# A nanobody interface on PTS sugar transporter subunit IIA

A leucine flanked by two glycines sits in a loop of the target, subunit IIA of a PTS sugar transporter from Pseudomonadota. The site also takes in neighboring helices, a histidine on a strand and a second, acidic loop. The binder is a nanobody of 122 residues.

Target sequence: MLLKDYISEKGVIFATSVSSKKRALELLSESLAQQHSDLTKNKVLDALLAREKLGSTGLGKGIAIPHCRLAEIENIYAAMLKLDEGVEFESADGLAVNFLFCMVVPENAEDEQLQLLSGLAKLLGNDQVRQSIEKCSHAECLYNLLCQGPERLVS

Starting binder sequence: QVQLVESGGGLVQAGASLRLSCAASGSVFNSNFITMGWYRQAPGKQRELVAAIYAGDGSTNYADSVKGRFTISRDRAKNMVYLQMNSLKPEDTAVYYCNFRWVERGDIVQSWGQGTQVTVSS

A model of the two together, with the target as the first chain:
Amino acid sequence: MLLKDYISEKGVIFATSVSSKKRALELLSESLAQQHSDLTKNKVLDALLAREKLGSTGLGKGIAIPHCRLAEIENIYAAMLKLDEGVEFESADGLAVNFLFCMVVPENAEDEQLQLLSGLAKLLGNDQVRQSIEKCSHAECLYNLLCQGPERLVS
Amino acid sequence: QVQLVESGGGLVQAGASLRLSCAASGSVFNSNFITMGWYRQAPGKQRELVAAIYAGDGSTNYADSVKGRFTISRDRAKNMVYLQMNSLKPEDTAVYYCNFRWVERGDIVQSWGQGTQVTVSS
């Protein structure tokens, strides 16, 4: 299963900074709703915020994977946000987050679809990958780096 | 459903060494784990990262205050994670917690141990 099946270059957002964790999640929710007619901004944002209350999705080293499950959708949807200046995200290592990979999954997602989050977390846990993300300045760079990668997300 | 038990803490003199162990139960050592590591909390302070191992490339993350003195390691066969603490300083006095984070049913979840006290006297 490849990430390219769930995100396009149009789902990649660049910004200088955002004022808060909530604002970062709002930008991601807006992007997802603009890309997919079966999503609404408010439904996505509410679900992402509810999940964050259970514990930050910041992995450390400037990376977060905001995610949530939604009823009444059939597909996995994803969006990315890269910030020049990090935002406070309550990450376990205390560092601000400057890259967010957001995933919205169906409530009834199958096991193969659910393994995508594990693969993504492992990919973003790689120092070389994080350094490459930092150097990207445009959507195709991030898309090729993360969504065109080999099947190592499943191994 | 996952339980973590820390051990190896105690009272030692500055300059001494300790080795912390964290025994994990359940299935956290499957292909879905993301990080395993050690955090600490001193009185009146927030819990802070000490050291972590990331599942992807096995890369590590250390707090600046412990770099070169502490080493994190794991034993997958025994479901253990370790923290070797050398050249201990009074500033290292804290309760040390083991933490695992993994993917379960489409979510990133975590578990904390109960903590083990490390006290370093001057």

Every structure here, and every gain, loss or tie in binding, is a computational estimate rather than a measurement. Residues are numbered sequentially along each chain, without an antibody numbering scheme. Each trial makes one replacement in the reference, meaning the best design so far.

At the start, the binder's first recognition loop, CDR1, lies against the target helix bearing Ser118, Ala121 and Lys122. CDR2 reaches target Leu59 and Lys61, while CDR3 extends toward target Arg51 and His67.

## The helix at Ala121 and the loop at Asp93 of the target

Following the replacement of Asn32 with Pro in CDR1, the complex shows greatly improved predicted binding. Asparagine hydrogen-bonds to target Ser118, whereas proline rests against Ala121 and Lys122. The pose shifts, and binder Phe33 gains contact with target Leu59, Ala121 and Leu124. Some contacts disappear, including that of binder Tyr39 with target Ala92. Proline restricts the backbone, and it plausibly shapes CDR1 so that the neighboring phenylalanine can meet a hydrophobic patch. This variant becomes the reference.

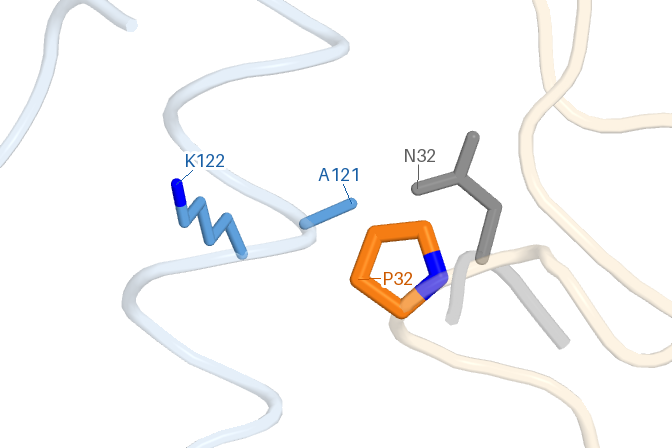
Asn32 to Pro beside target Ala121 and Lys122, with the old binder laid onto the new pose, the old side chain gray, the new one orange and target residues blue. Only one of the repeated predictions is pictured each time, with dashes for its possible hydrogen bonds; some don't hold up in repeat predictions, and the text doesn't count them.

Carrying Asn61 to Gly in CDR2, the binder is predicted to bind far more weakly than the reference. The asparagine hydrogen-bonds to the backbone of target Asp93 and leans on Leu95, and glycine keeps no stable contact. Binder Thr35 and Arg101 also lose their links to that target loop, although Tyr54 gains one. Removing the side chain appears to loosen this whole edge of the interface.

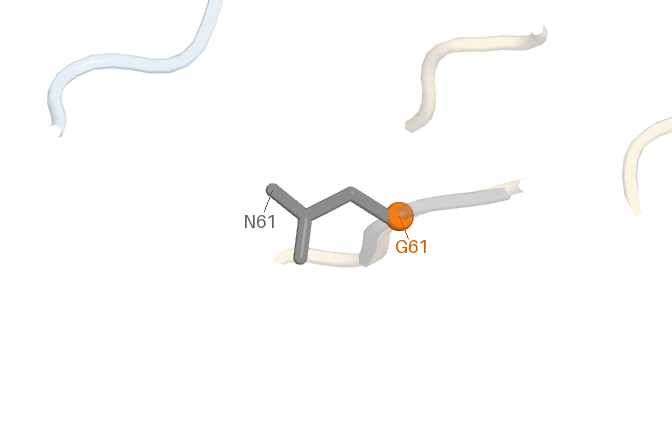
Asn61 to Gly, with the old binder laid onto the new pose and no target residue near enough to draw.

For Arg101 to Asn in CDR3, the model expects binding to fall. Arginine donates hydrogen bonds to the backbones of target Gly58 and Glu90, bridging two loops, and lies against Ala92. Asparagine retains only the Ala92 contact, probably because it is too short to make the bridge.

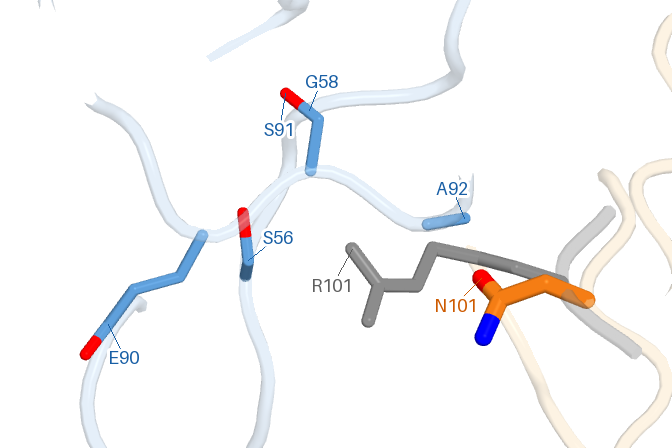
Arg101 to Asn among target Ser56, Gly58, Glu90, Ser91 and Ala92.

With Asn61 to Arg, the complex shows impaired predicted binding. Arginine preserves the contacts with target Asp93 and Leu95 and adds a hydrogen bond to the Gly94 backbone, and binder Tyr54 gains contacts too. These changes do not explain the decline, though ordering a long, flexible side chain may carry a cost. Asn61 stays.

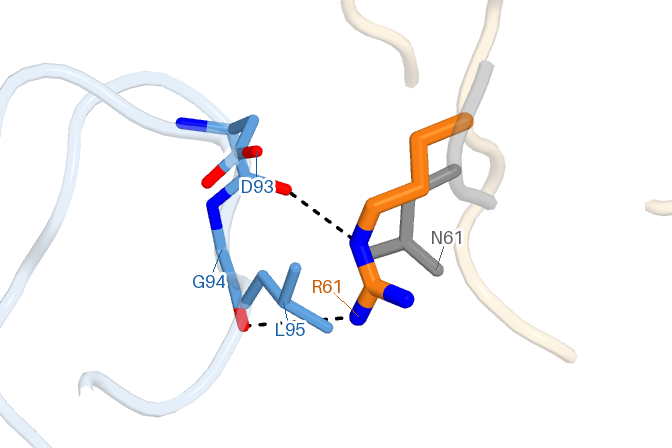
Arg101's fellow interface position 61, changed from Asn to Arg, beside target Asp93, Gly94 and Leu95.

## Along CDR3

Carrying Gln110 to Asp, the binder improves on the reference in predicted binding. Both side chains merely graze target Gly55, but binder Arg101 now also rests against target Leu59. The effect may be indirect, through a small adjustment of CDR3. Asp110 joins Pro32 in the reference.

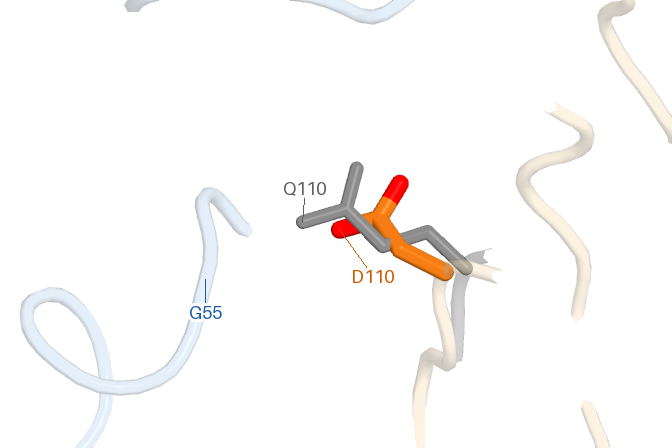
Gln110 to Asp near target Gly55.

For Arg101 to Phe, the model expects binding to fall sharply. The variant cannot be placed on the target with confidence, so no new contacts can be described. A phenyl ring cannot donate the hydrogen bonds that arginine makes to target Gly58 and Glu90, and its rigid shape may fit poorly between their loops.

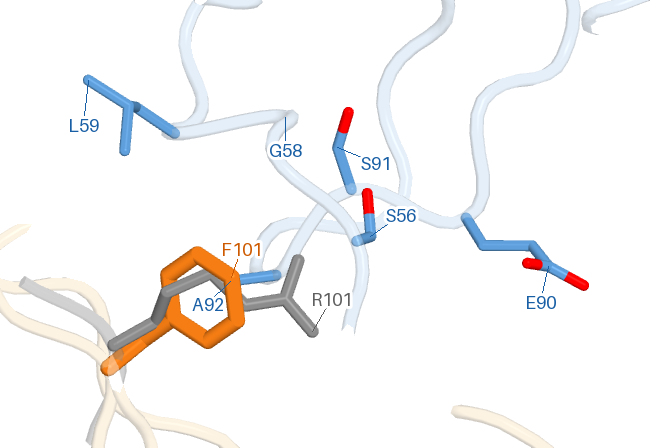
Arg101 to Phe, with target residues including Gly58, Leu59, Glu90 and Ala92.

Following Glu104 to Asp, the complex shows improved predicted binding. The replacement keeps the negative charge and shortens the side chain by one methylene group. Neither residue holds a lasting contact with the target, so contacts leave the gain unexplained. Asp104 is carried forward with Pro32 and Asp110.

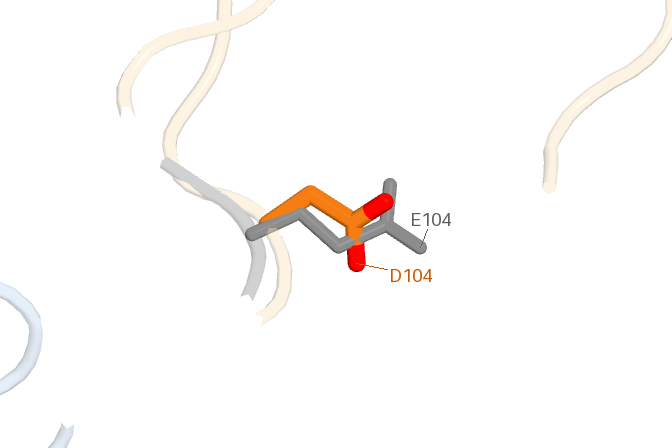
Glu104 to Asp, with no target residue within drawing range.

## Around target Leu59 and Lys61

Carrying Tyr54 to Leu in CDR2, the binder is greatly impaired in predicted binding relative to the reference. By this stage the tyrosine lies along target Lys61 and hydrogen-bonds to Arg130 and the backbone of Gly125. Leucine keeps the Lys61 contact but forms neither bond, and binder Arg101 leaves target Leu59. Hydrophobic bulk alone seems insufficient where a ring can present a hydroxyl to polar partners.

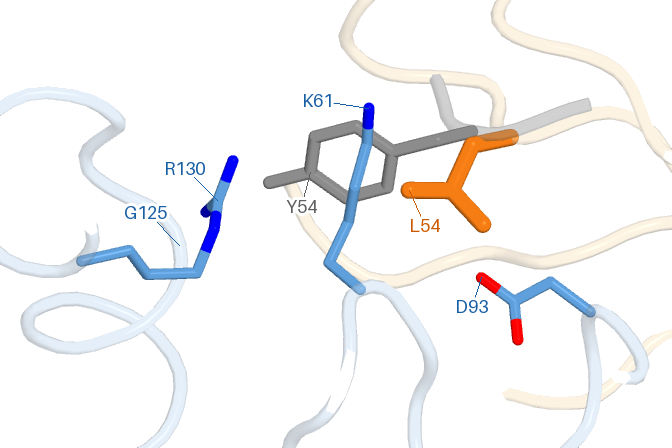
Tyr54 to Leu among target Lys61, Asp93, Gly125 and Arg130.

For Ile108 to Met in CDR3, the model expects a large fall in binding. Isoleucine nestles against target Thr57, Leu59 and His67 while its backbone hydrogen-bonds to Arg51. Methionine retains only Leu59. The disturbance spreads, as binder Phe33 loses target Lys61 and binder Tyr54 loses both hydrogen bonds. A longer, unbranched side chain apparently seats this part of CDR3 poorly.

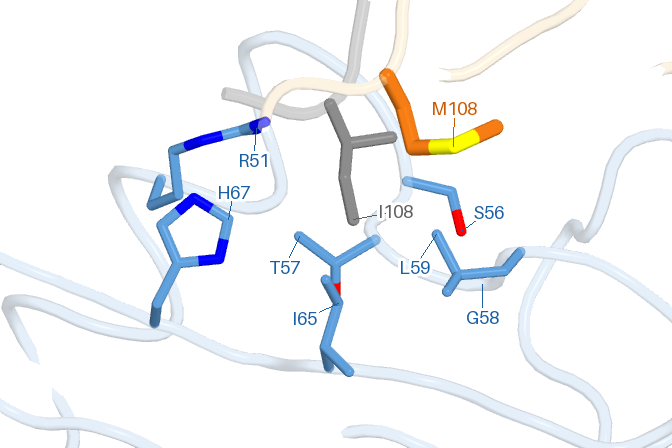
Ile108 to Met, with target residues including Arg51, Thr57, Leu59 and His67.

Following Ile108 to Val, the complex shows essentially unchanged predicted binding. Valine preserves all of isoleucine's contacts, including the backbone bond, and also touches target Ile65. Both residues branch at the beta carbon and methionine does not, which suggests that compact shape matters here. With no clear gain, the reference keeps Ile108.

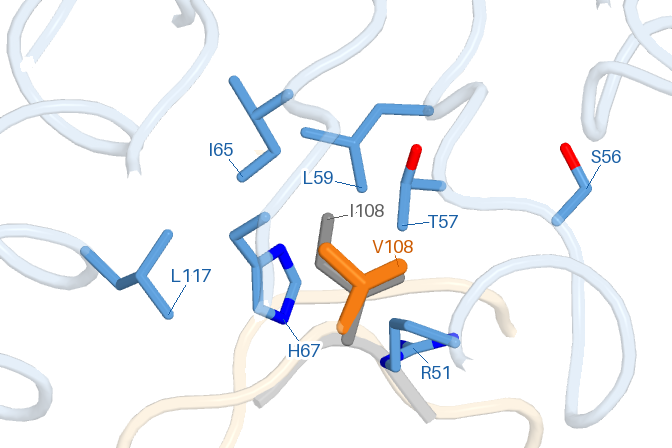
Ile108 to Val, with target residues including Arg51, Thr57, Leu59, Ile65 and His67.

Carrying Arg101 to Tyr, the binder is predicted to be far weaker than the reference. As with phenylalanine, no reliable pose emerges. Adding a hydroxyl to the ring does not appear to recover arginine's bridge between the target loops.

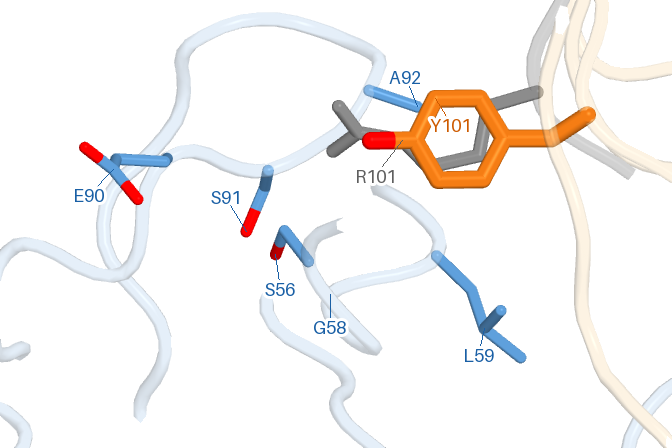
Arg101 to Tyr, with target residues including Gly58, Leu59, Glu90 and Ala92.

For Trp102 to Asn in CDR3, the model expects binding to hold roughly steady. Each residue only brushes target Leu59, and the loss of binder Val103's contact with that leucine has no evident cost. Despite its size, the tryptophan seems to contribute little to the interface. The reference is unchanged.

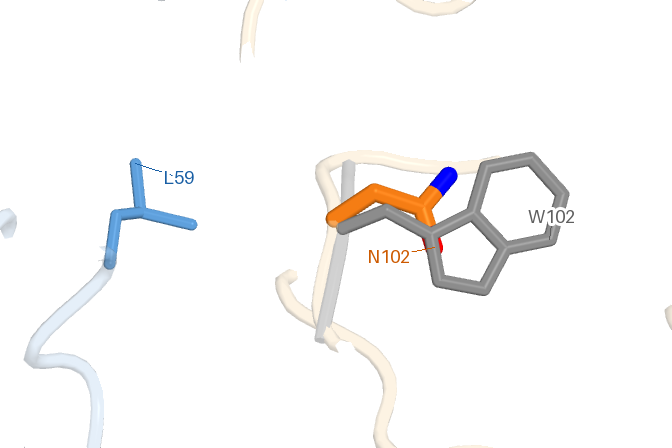
Trp102 to Asn beside target Leu59.

Following Val103 to Arg, the complex shows severely impaired predicted binding, and its arrangement becomes uncertain. This CDR3 valine sits among target Leu59, Leu117 and Ala121, all nonpolar. Arginine would bring both extra length and a charge into that space, and either could prevent a close fit.

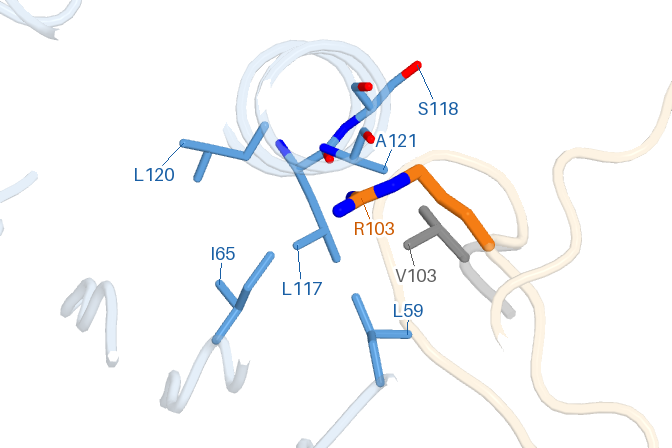
Val103 to Arg, with the variant laid onto the earlier design's pose, near target residues including Leu59, Leu117 and Ala121.

## CDR1 between the target's loops and helix

Carrying Phe33 to Glu, the binder is weaker than the reference in predicted binding. The ring spans target Leu59, Gly60, Lys61, Ile63, Ala121, Leu124 and Gly125. Glutamate touches only Ala121 and Lys122, and binder Pro32 loses its hold on those same residues. A carboxylate is probably a poor match for this largely hydrophobic patch, even with lysines nearby.

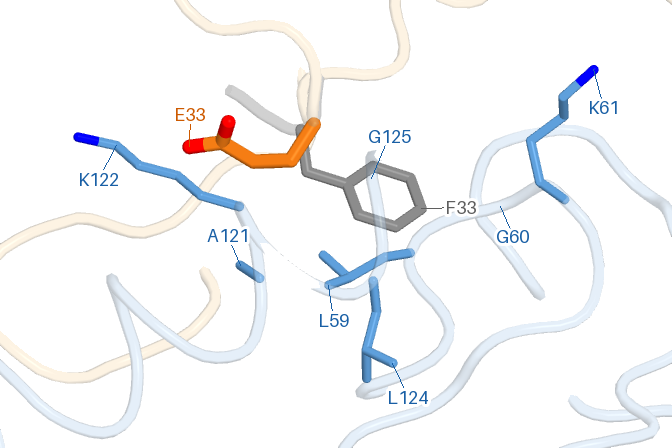
Phe33 to Glu, with target residues including Leu59, Lys61, Ala121, Lys122 and Leu124.

For Thr35 to Val, the model expects binding to fall steeply. The replacement exchanges a hydroxyl for a methyl while keeping nearly the same shape. Contacts with target Ala92 and Asp93 survive, but the hydrogen bond to the Leu59 backbone is lost. So are the hydrogen bonds of binder Tyr54 and the contact of binder Arg101 with Leu59. One small polar group thus seems to help align much of the interface.

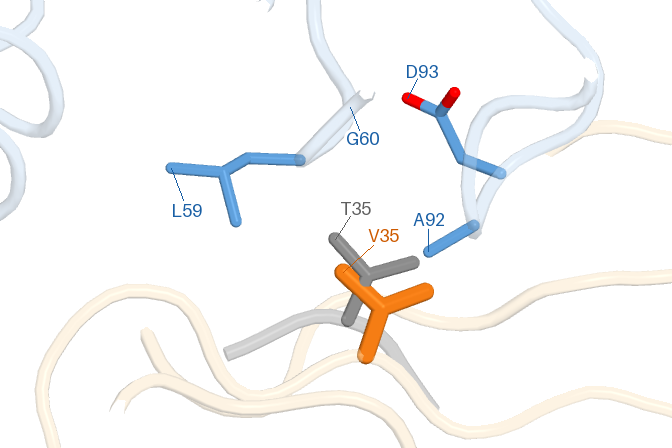
Thr35 to Val among target Leu59, Gly60, Ala92 and Asp93.

Following Pro32 to Val, the complex shows greatly impaired predicted binding. Valine keeps target Lys122 but meets Ser118 in place of Ala121. Binder Tyr54 loses its bond to target Arg130, and binder Val103 parts from target Leu59. Since polar asparagine and nonpolar valine both fall well short, proline's advantage probably comes from its ring and constrained backbone.

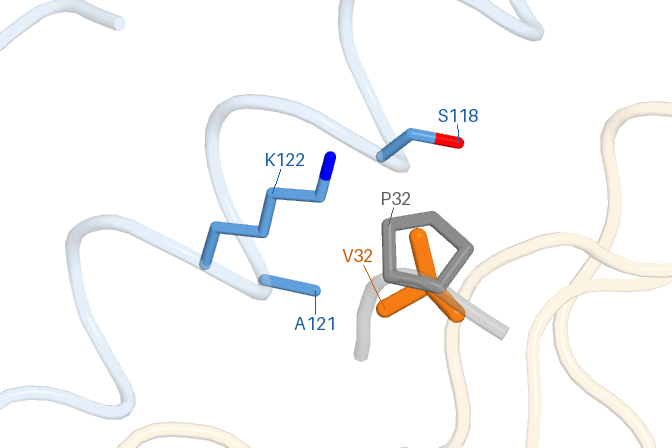
Pro32 to Val beside target Ser118, Ala121 and Lys122, with the old binder laid onto the new pose.

## The charged side chains of CDR3

Carrying Arg101 to Lys, the binder is predicted to bind less well than the reference. Lysine keeps the positive charge and the contacts with target Leu59 and Ala92, but hydrogen-bonds to the Ser56 backbone instead of those of Gly58 and Glu90. Taken with the asparagine and aromatic variants, this suggests that bridging the loops takes both the reach of arginine and its broad guanidinium group.

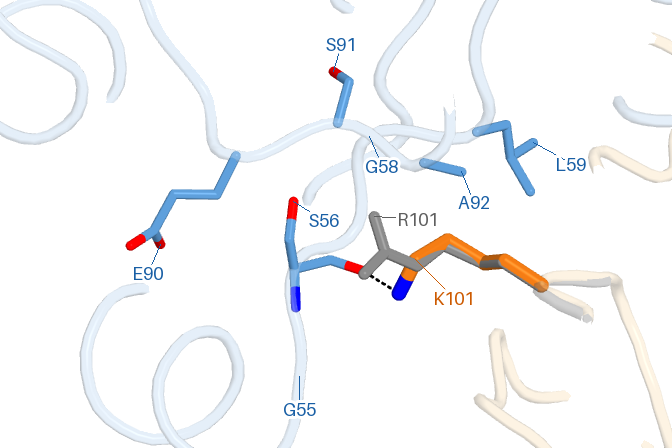
Arg101 to Lys, with target residues including Ser56, Gly58, Leu59, Glu90 and Ala92.

For Asp107 to Tyr, the model expects binding to drop substantially. Aspartate forms a salt bridge with target Arg51 and a hydrogen bond with His67. Tyrosine loses both and only skims target Arg69, Glu110, Gln113 and Leu117. Such glancing contacts seem a poor exchange for a well-placed charge pair.

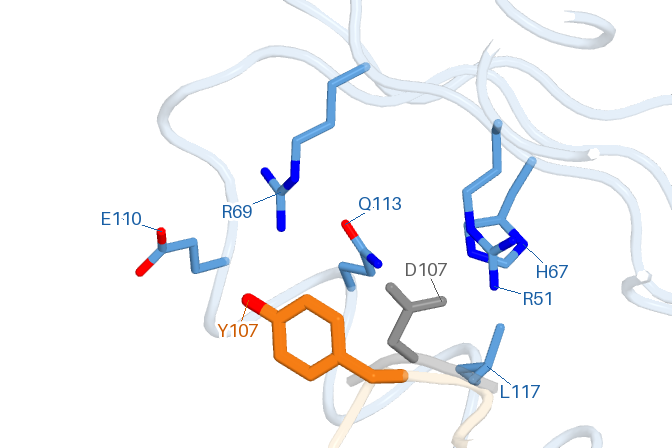
Asp107 to Tyr, with target residues including Arg51, His67, Arg69 and Leu117.

## The assembled interface

The best design overall combines Asn32 to Pro, Gln110 to Asp and Glu104 to Asp. It is predicted to bind far better than the starting nanobody, and its interface is modelled with confidence.

Final binder sequence: QVQLVESGGGLVQAGASLRLSCAASGSVFNSPFITMGWYRQAPGKQRELVAAIYAGDGSTNYADSVKGRFTISRDRAKNMVYLQMNSLKPEDTAVYYCNFRWVDRGDIVDSWGQGTQVTVSS

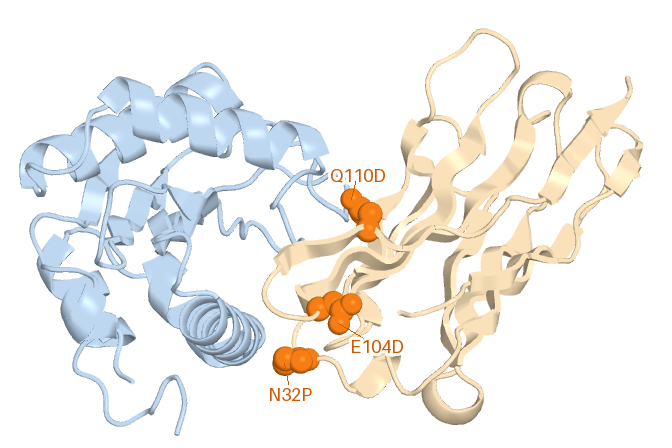
The whole final complex, with the target pale blue, the binder pale orange and the side chains that differ from the start as orange spheres.

## What the target asks of a binder

The predictions favor nonpolar side chains gathered around target Leu59. Binder Phe33 supplies a broad ring between that leucine and the helix, apparently positioned by Pro32. A small hydrophobic residue suits binder position 103, and a beta-branched one, isoleucine or valine, suits 108.

They also favor precise polar contacts, many with the target's backbone. Binder Thr35 offers a hydroxyl to target Leu59, and binder Tyr54 reaches target Gly125 and Arg130. Binder Asn61 holds the target's Asp93 loop, binder Arg101 bridges target Gly58 and Glu90, and binder Asp107 pairs with target Arg51 and His67. At the margins, aspartate is preferred at binder positions 104 and 110 for reasons that remain unclear, and 102 tolerates asparagine.

The changes to avoid, on these predictions, are charges at binder positions 33 and 103, aromatic rings at 101 and 107, methionine at 108, and loss of the proline at 32 or the hydrogen-bonding groups at 35, 54 and 61. Similar chemistry is no guarantee: lysine for Arg101 and valine for Thr35 are both expected to weaken binding.